Shaping a minibinder against a YdhG-like protein

We start with an 83-residue helical minibinder that lays its second, third and fourth helices against a YdhG-like domain-containing protein from the Terrabacteria group.

Target: MERTNLSIESFLETVEAERLEDIQTLLKLGTELTLKEPKMWGTIVGYGSLHYKYKTGHEGDMPLFGFANRKNAITLYLSYDLEQYEILMDLGKYKIGKSCLYIKKLSDIDMDVLKELIQLGIKETLELDFITDNEERI

Starting binder: MRRIVELARRLAEEKGEQQVLDAYRQIEDLARRYERAGGEERRRLRREVIIAVSFFSALYAFSDDEDSPDYRELVRLHREFKQ

A model of the two together, with the target as the first chain:
């Protein structure tokens, strides 16, 4: 997966008025938690960049954390194994996939729990032995 | 384990995206080593397979939604294998 040259400003022009405040809140939160600027990865707003390299020799890049503005939900890409976290019970109103979270609006969820989930997902992913952080030396 | 590998193969071939295919091949390689291993090596490889399937599932979700019947079955079998 590669970053695109699409701007965050262009992405914001596509966001429906009722979601704009929530999307801007997520943009700020992502920068706060990663100390990185958001970039577009296709349709995904992503923070940071990790590199994976398999023993088979295959490799690629992906963001550490991201979200997308989908027609029916805001989709949050938090962890490769989201279901393992018990604090999901305290998050609020959402739908869960294996590796992503679907919400209608941020007021449906506890933002402190979301912040912790994002931090846990980043930490867990960076601990994988086939992962390196493209944008951090330590 | 055989069923997990077969579902990953089908999903990767249907998607046709290189990063998903690469993730499937990692699962296939680890699964072959797991089947031939014993003792401590087998326990280590079991953990590696579990993680590889999780990562495959995440990469798959980046480019599509999660409503495929094969994807749901893979997730179910993965949960059982982790037990």
């Amino acid at each position: 997966m590669e970053r695109t040259n699409l701007s965050i400003e262009s992405f914001l022009e596509t966001v429906e008025a009722e979601r704009l405040e929530d999307i801007q809140t997520l943009l700020k939160l992502g920068t706060e938690l990663t100390l990185k600027e958001p970039k577009m990865w296709g349709t995904i707003v992503g923070y940071g960049s990790l590199h994976y390299k398999y023993k088979t020799g295959h490799e690629g890049d992906m963001p550490l954390f991201g979200f997308a503005n989908r027609k029916n939900a805001i989709t949050l890409y938090l962890s490769y194994d989201l279901e393992q976290y018990e604090i999901l019970m305290d998050l609020g109103k959402y739908k869960i996939g294996k590796s992503c979270l679907y919400i209608k609006k941020l007021s449906d969820i506890d933002m402190d729990v979301l912040k912790e989930l994002i931090q846990l997902g980043i930490k867990e992913t960076l601990e994988l032995d086939f992962i390196t952080d493209n944008e951090e030396r330590i | 384990m055989r069923r997990i590998v077969e579902l990953a193969r089908r999903l990767a071939e249907e998607k046709g995206e290189q990063q998903v295919l690469d993730a499937y091949r990692q699962i296939e390689d680890l699964a072959r080593r797991y089947e031939r291993a014993g003792g401590e090596e087998r326990r280590r490889l079991r953990r590696e397979v579990i993680i590889a399937v999780s990562f495959f599932s995440a990469l798959y979700a980046f480019s599509d939604d999660e409503d495929s019947p094969d994807y749901r079955e893979l997730v179910r079998l993965h949960r059982e294998f982790k037990q």

Helix 2 runs past the target's Met1 and Tyr54 to His58. Helix 3 sets Phe55 and Phe62 against mostly aromatic and nonpolar target side chains, and helix 4 reaches the target's Asp81, Glu83 and Lys98. All the structures and outcomes here are computed, not measured. Each mutant is built on, and compared with, the best design so far, which we call the template.

We begin with serine 54 to tyrosine and alanine 58 to glycine. Predicted binding is severely impaired. Both small residues rest against the target's Tyr80 in the template, and the mutant cannot be placed reliably. Tyrosine may crowd that spot, or glycine may loosen the helix.

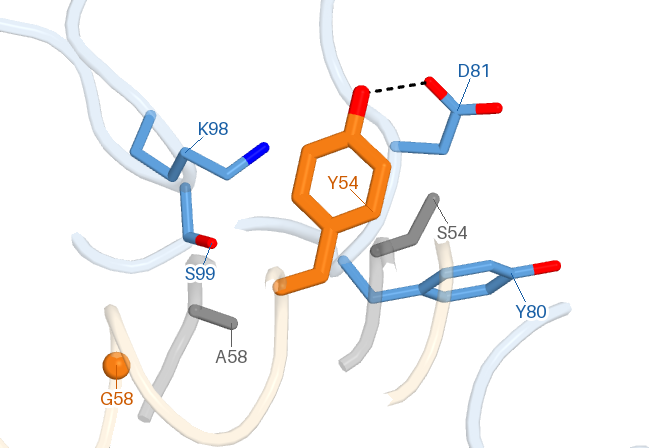
Serine 54 to tyrosine and alanine 58 to glycine near target Tyr80, Asp81, Lys98 and Ser99, with old side chains gray, new ones orange and target residues blue. Only one of the repeated predictions is pictured each time, with dashes for its possible hydrogen bonds; the text follows the consensus of the predictions, so the two can differ.

Next come aspartate 64 to arginine and arginine 79 to lysine. There is reason to expect much weaker binding. In the template, Asp64 grazes the target's Arg70, and Arg79 forms a salt bridge with its Glu83. The mutant's placement is uncertain, but an arginine facing Arg70 could be repelled.

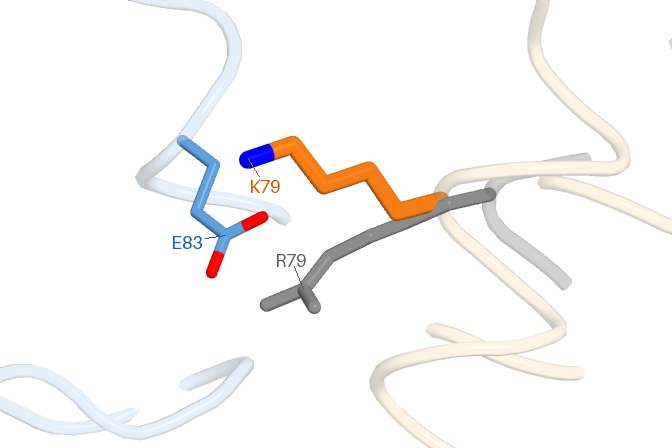
Arginine 79 to lysine beside target Glu83.

With leucine 59 to tryptophan and phenylalanine 62 to aspartate, the modelled binder engages the target far less strongly than the template does. Leu59 only brushes the target, whereas Phe62 nestles among its Met1, Ile44, Met62, Pro63 and Tyr77. No dependable arrangement emerges. A charge in that greasy pocket is probably costly, and tryptophan may be too bulky.

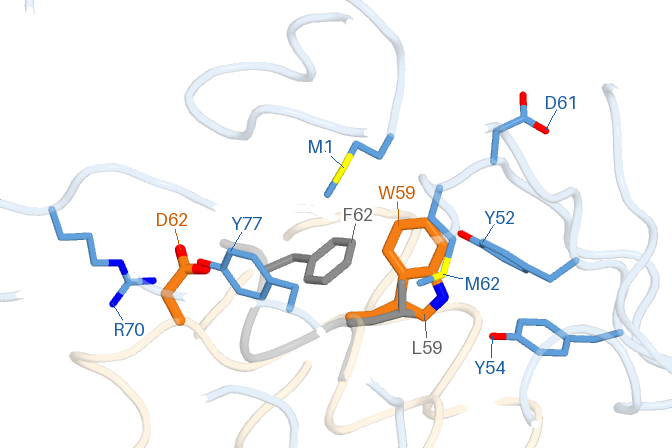
Leucine 59 to tryptophan and phenylalanine 62 to aspartate, laid onto the template's pose near target Met1, Tyr52, Met62 and Tyr77.

Now take glutamine 19 to aspartate and aspartate 22 to asparagine. Predicted binding is improved. Asp19 keeps glutamine's hydrogen bond to the target's Met1 backbone and adds one to its Tyr52. Position 22, which touched only the target's His58, now also meets Tyr54 and hydrogen-bonds to Tyr52 and the Glu59 backbone. Short polar groups seem well matched to this strand edge. Both swaps enter the template.

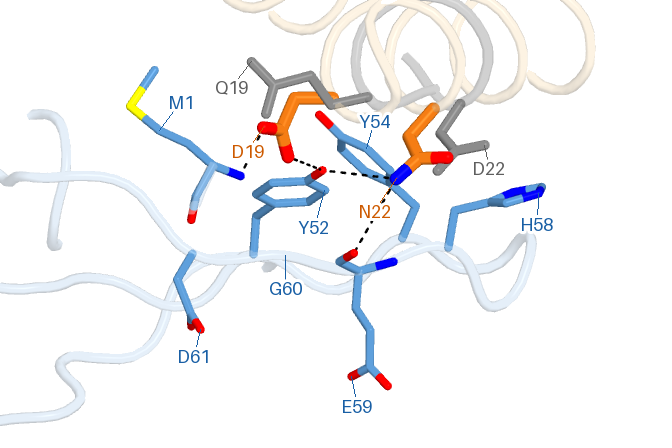
Glutamine 19 to aspartate and aspartate 22 to asparagine near target Met1, Tyr52, His58 and Glu59.

For aspartate 19 to lysine with phenylalanine 62 to methionine, there is reason to expect far weaker binding. Lys19 still touches the target's Met1 but loses aspartate's hydrogen bonds, and the binder's Asn22 lets go of the target's Tyr52 and Tyr54. The new methionine keeps phenylalanine's nonpolar neighbours, though not its backbone bonds to the target's Arg70 and Tyr77.

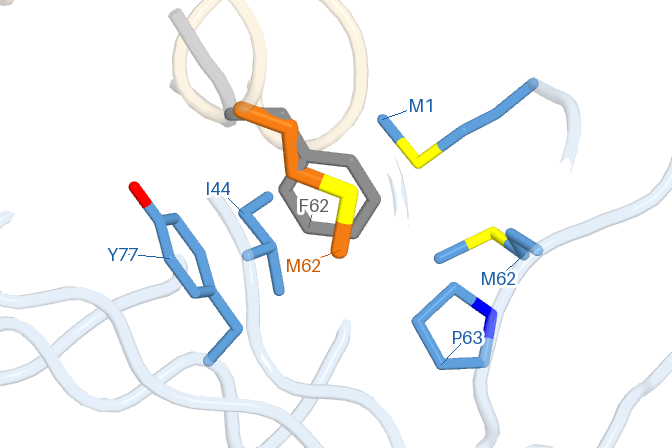
Phenylalanine 62 to methionine among target Met1, Ile44, Met62, Pro63 and Tyr77.

The mutant with glutamine 26 to threonine and arginine 33 to aspartate is predicted to engage much less strongly. Thr26 still meets the target's Tyr54, and Asp33 ends a like-charge encounter with its Lys55, yet the binder's Asn22 again loses Tyr52 and Tyr54. Threonine branches close to the backbone, which may unsettle the helix.

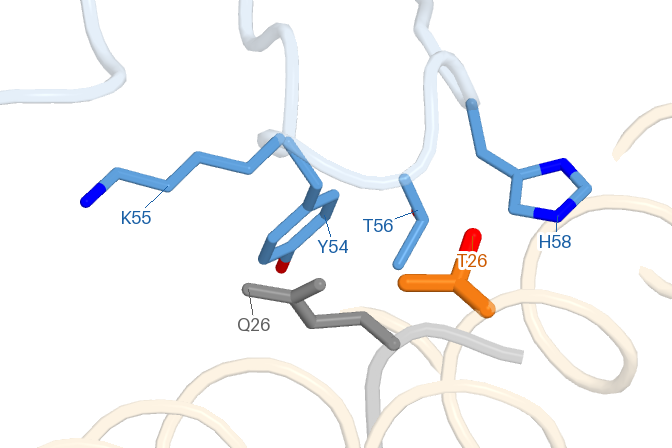
Glutamine 26 to threonine beside target Tyr54, Lys55, Thr56 and His58.

Under glutamine 26 to glutamate and aspartate 29 to tyrosine, computed binding is improved. Glu26 keeps the contact with the target's Tyr54 and adds hydrogen bonds to the backbone of its Lys55 and Thr56. Tyr29 covers both those residues, where aspartate reached only Thr56. An acid and a broad ring plausibly suit this lysine-bearing loop, and both join the template.

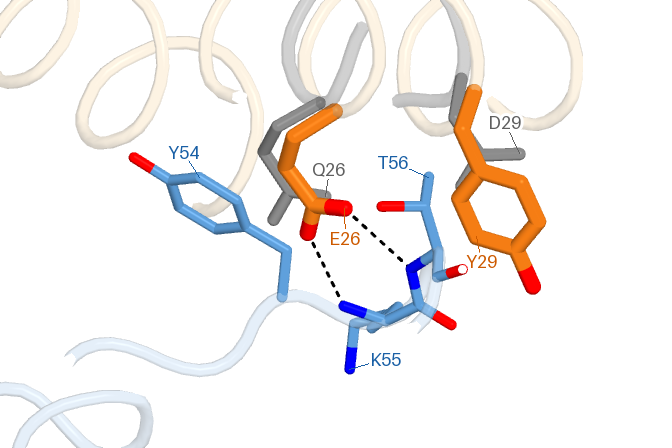
Glutamine 26 to glutamate and aspartate 29 to tyrosine against target Tyr54, Lys55 and Thr56.

We can expect phenylalanine 62 to tyrosine with valine 75 to tyrosine to leave binding about the same. Tyr62 fills much the same pocket, minus the target's Pro63. Tyr75 keeps valine's contact with the target's Lys98 and adds a hydrogen bond to Glu83, with no evident net benefit. The template stays.

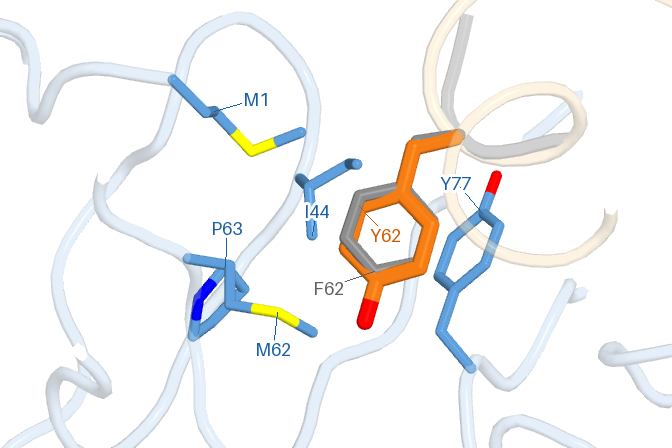
Phenylalanine 62 to tyrosine among target Met1, Ile44, Met62, Pro63 and Tyr77.

With glutamate 26 to isoleucine and glutamate 48 to aspartate, the modelled binder engages far less strongly. Ile26 keeps only the target's Tyr54, giving up the loop's backbone bonds. Asp48 loses the salt bridge to the target's Lys55, presumably for lack of reach. The binder's Phe55 also slips off the target's Tyr80 and Leu128.

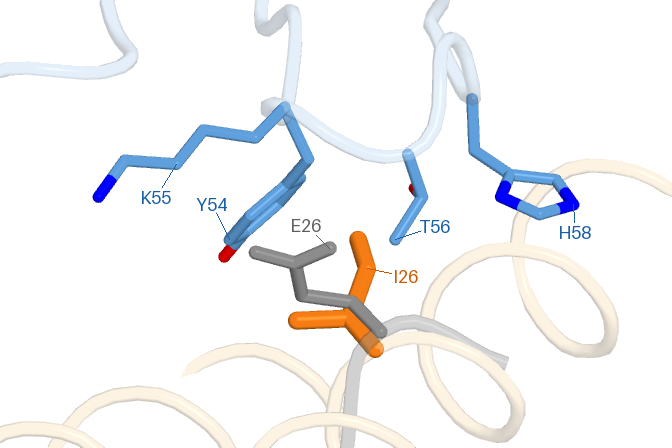
Glutamate 26 to isoleucine beside target Tyr54, Lys55, Thr56 and His58.

Under arginine 25 to aspartate and serine 54 to lysine, predicted binding is badly impaired. Yet Asp25 adds a hydrogen bond to its target neighbour His58, and Lys54 adds a salt bridge to the target's Asp81. The cost may lie elsewhere: the binder's Phe55 leaves the target's Tyr80, and Asn22 loses its bond to Tyr52.

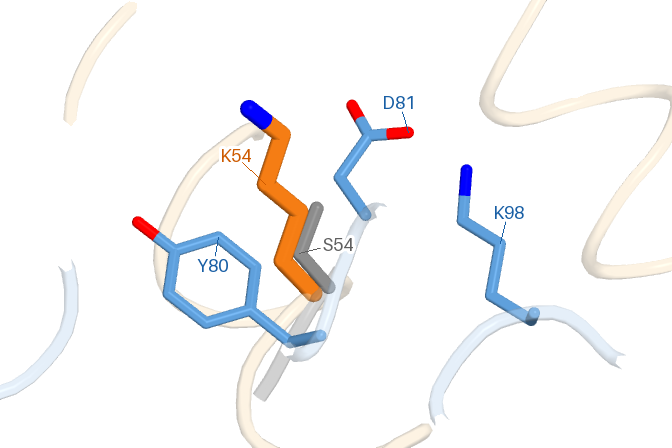
Serine 54 to lysine near target Tyr80, Asp81 and Lys98.

Glutamate 26 to aspartate with valine 75 to leucine should, by the prediction, make binding neither stronger nor weaker. Leu75 still rests on the target's Lys98. Asp26 loses the loop's backbone bonds, and the binder's bonds to the target's Tyr52 go too. The contacts do not explain this tolerance, which warns us against treating those bonds as indispensable. We keep the template.

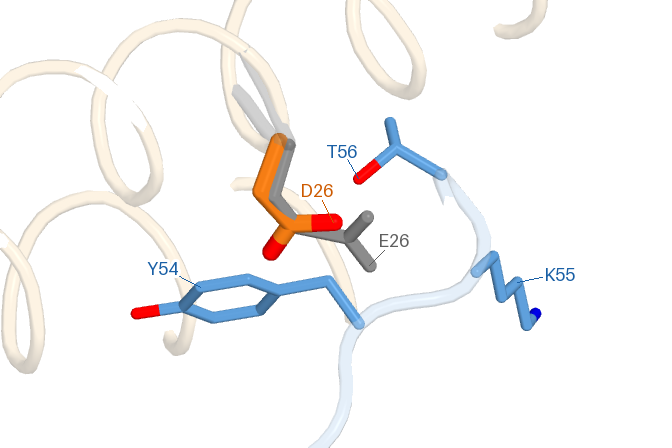
Glutamate 26 to aspartate beside target Tyr54, Lys55 and Thr56.

The mutant with arginine 44 to lysine and serine 54 to lysine is computed to engage far less strongly. Lys44 drops arginine's like-charge approach to the target's Lys55, and Lys54 bridges to its Asp81 and Glu124. But the binder's Phe55 again leaves the target's Tyr80, suggesting that a long side chain at 54 disturbs the packing next door.

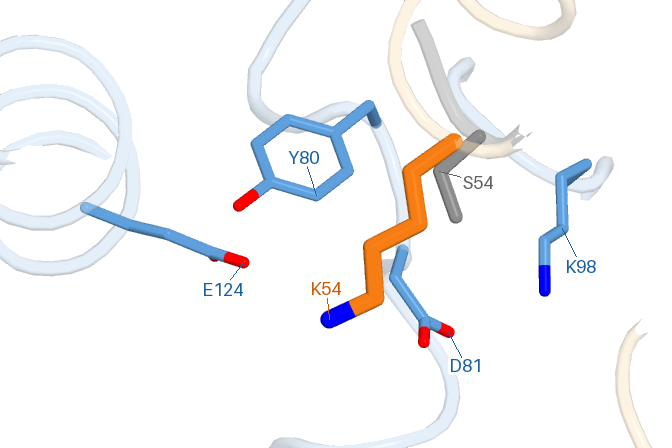
Serine 54 to lysine near target Tyr80, Asp81, Lys98 and Glu124.

Under leucine 59 to phenylalanine and phenylalanine 62 to tyrosine, predicted binding is greatly improved. Phe59 reaches the target's Tyr52 as well as Met62, which leucine already touched. Tyr62 gives up the target's Met62 and Pro63 but gains a backbone bond to Arg70. The binder's Ser54 and Ala61 add backbone bonds to the target's Ser99 and Tyr77. Since Tyr62 made little difference in its earlier pairing, better filling by Phe59 is a likely contributor, though it is not tested alone. Both enter the template.

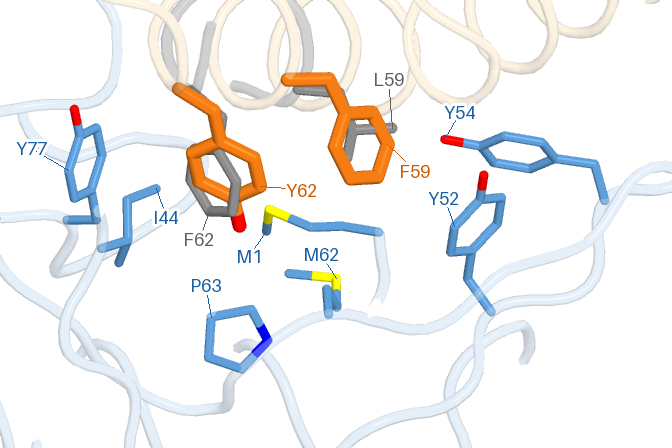
Leucine 59 to phenylalanine and phenylalanine 62 to tyrosine near target Met1, Ile44, Tyr52, Met62 and Tyr77.

There is reason to expect that valine 75 to threonine with arginine 79 to lysine leaves binding much as it is. The contact with the target's Lys98 and the salt bridge to its Glu83 both survive. This hints that Arg64 was the trouble in the earlier Lys79 mutant. The template is unchanged.

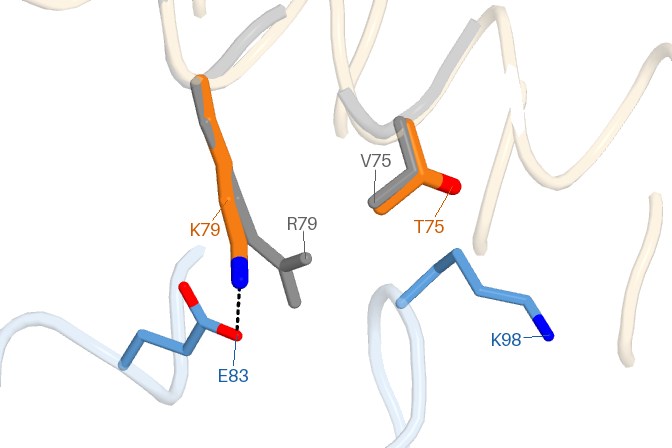
Valine 75 to threonine and arginine 79 to lysine beside target Glu83 and Lys98.

With tyrosine 29 to histidine and serine 54 to glycine, the modelled binder engages less strongly. The smaller ring keeps the target's Thr56 but loses Lys55, while Gly54 keeps the backbone bond to its Ser99 but loses Tyr80. Either loss of packing could be responsible.

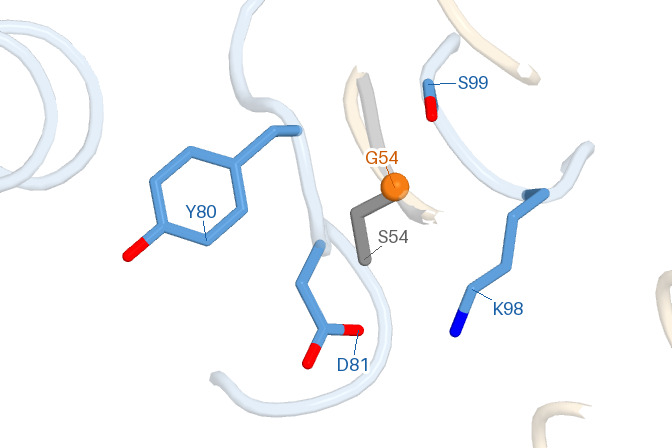
Serine 54 to glycine near target Tyr80, Asp81, Lys98 and Ser99.

Under aspartate 19 to tyrosine and glutamate 26 to valine, computed binding is sharply impaired. Tyr19 only leans on the target's Met1, and Val26 only on its Tyr54. Their predecessors' hydrogen bonds disappear, along with those of the binder's Asn22, suggesting that helix 2 sits less well.

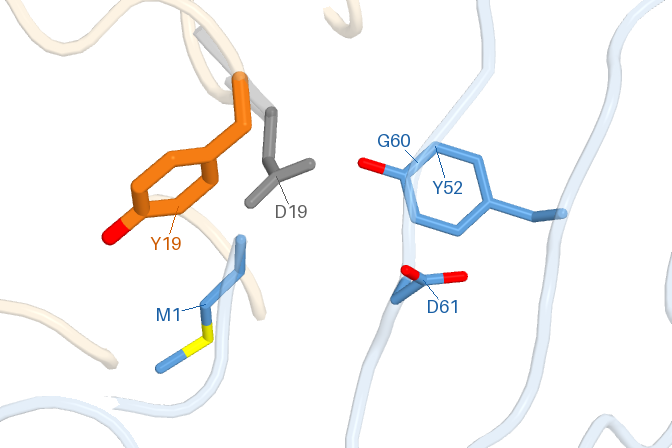
Aspartate 19 to tyrosine near target Met1, Tyr52, Gly60 and Asp61.

The best design overall carries Asp19, Asn22, Glu26, Tyr29, Phe59 and Tyr62. It has a confidently modelled interface and is predicted to bind far better than the start.

Final binder: MRRIVELARRLAEEKGEQDVLNAYREIEYLARRYERAGGEERRRLRREVIIAVSFFSAFYAYSDDEDSPDYRELVRLHREFKQ

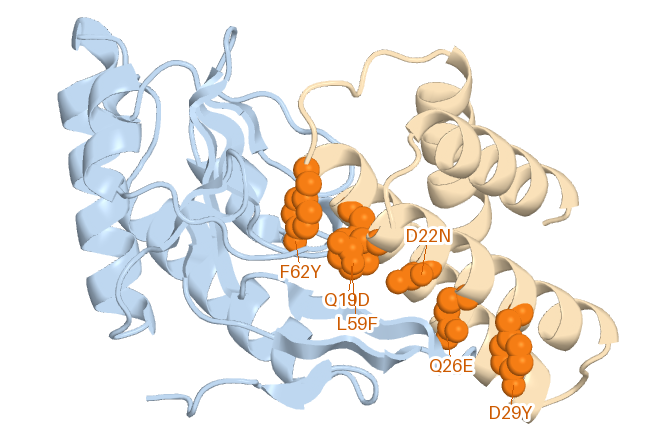
The final complex, with the target pale blue, the binder pale orange and side chains that differ from the start as orange spheres.

So what does this target want? With the caution that every swap comes paired, the predictions favor an aromatic core on the binder's helix 3: Phe55 against the target's Tyr80 and Phe130, Phe59 against its Tyr52 and Met62, and tyrosine or phenylalanine at 62 by its Ile44 and Tyr77. Beside that core they favor a small serine at 54 over tyrosine, lysine or glycine.

On helix 2 they favor short polar residues at 19 and 22 facing the target's Tyr52. Around the target's Lys55 they favor an acid at binder position 26, tyrosine at 29 and glutamate at 48. Binder position 75 is permissive, and 79 accepts arginine or lysine. The things to avoid, on these predictions, are lysine or tyrosine at 19, threonine, isoleucine or valine at 26, aspartate or methionine at 62, arginine at 64, and any new salt bridge that comes at the expense of the core's packing.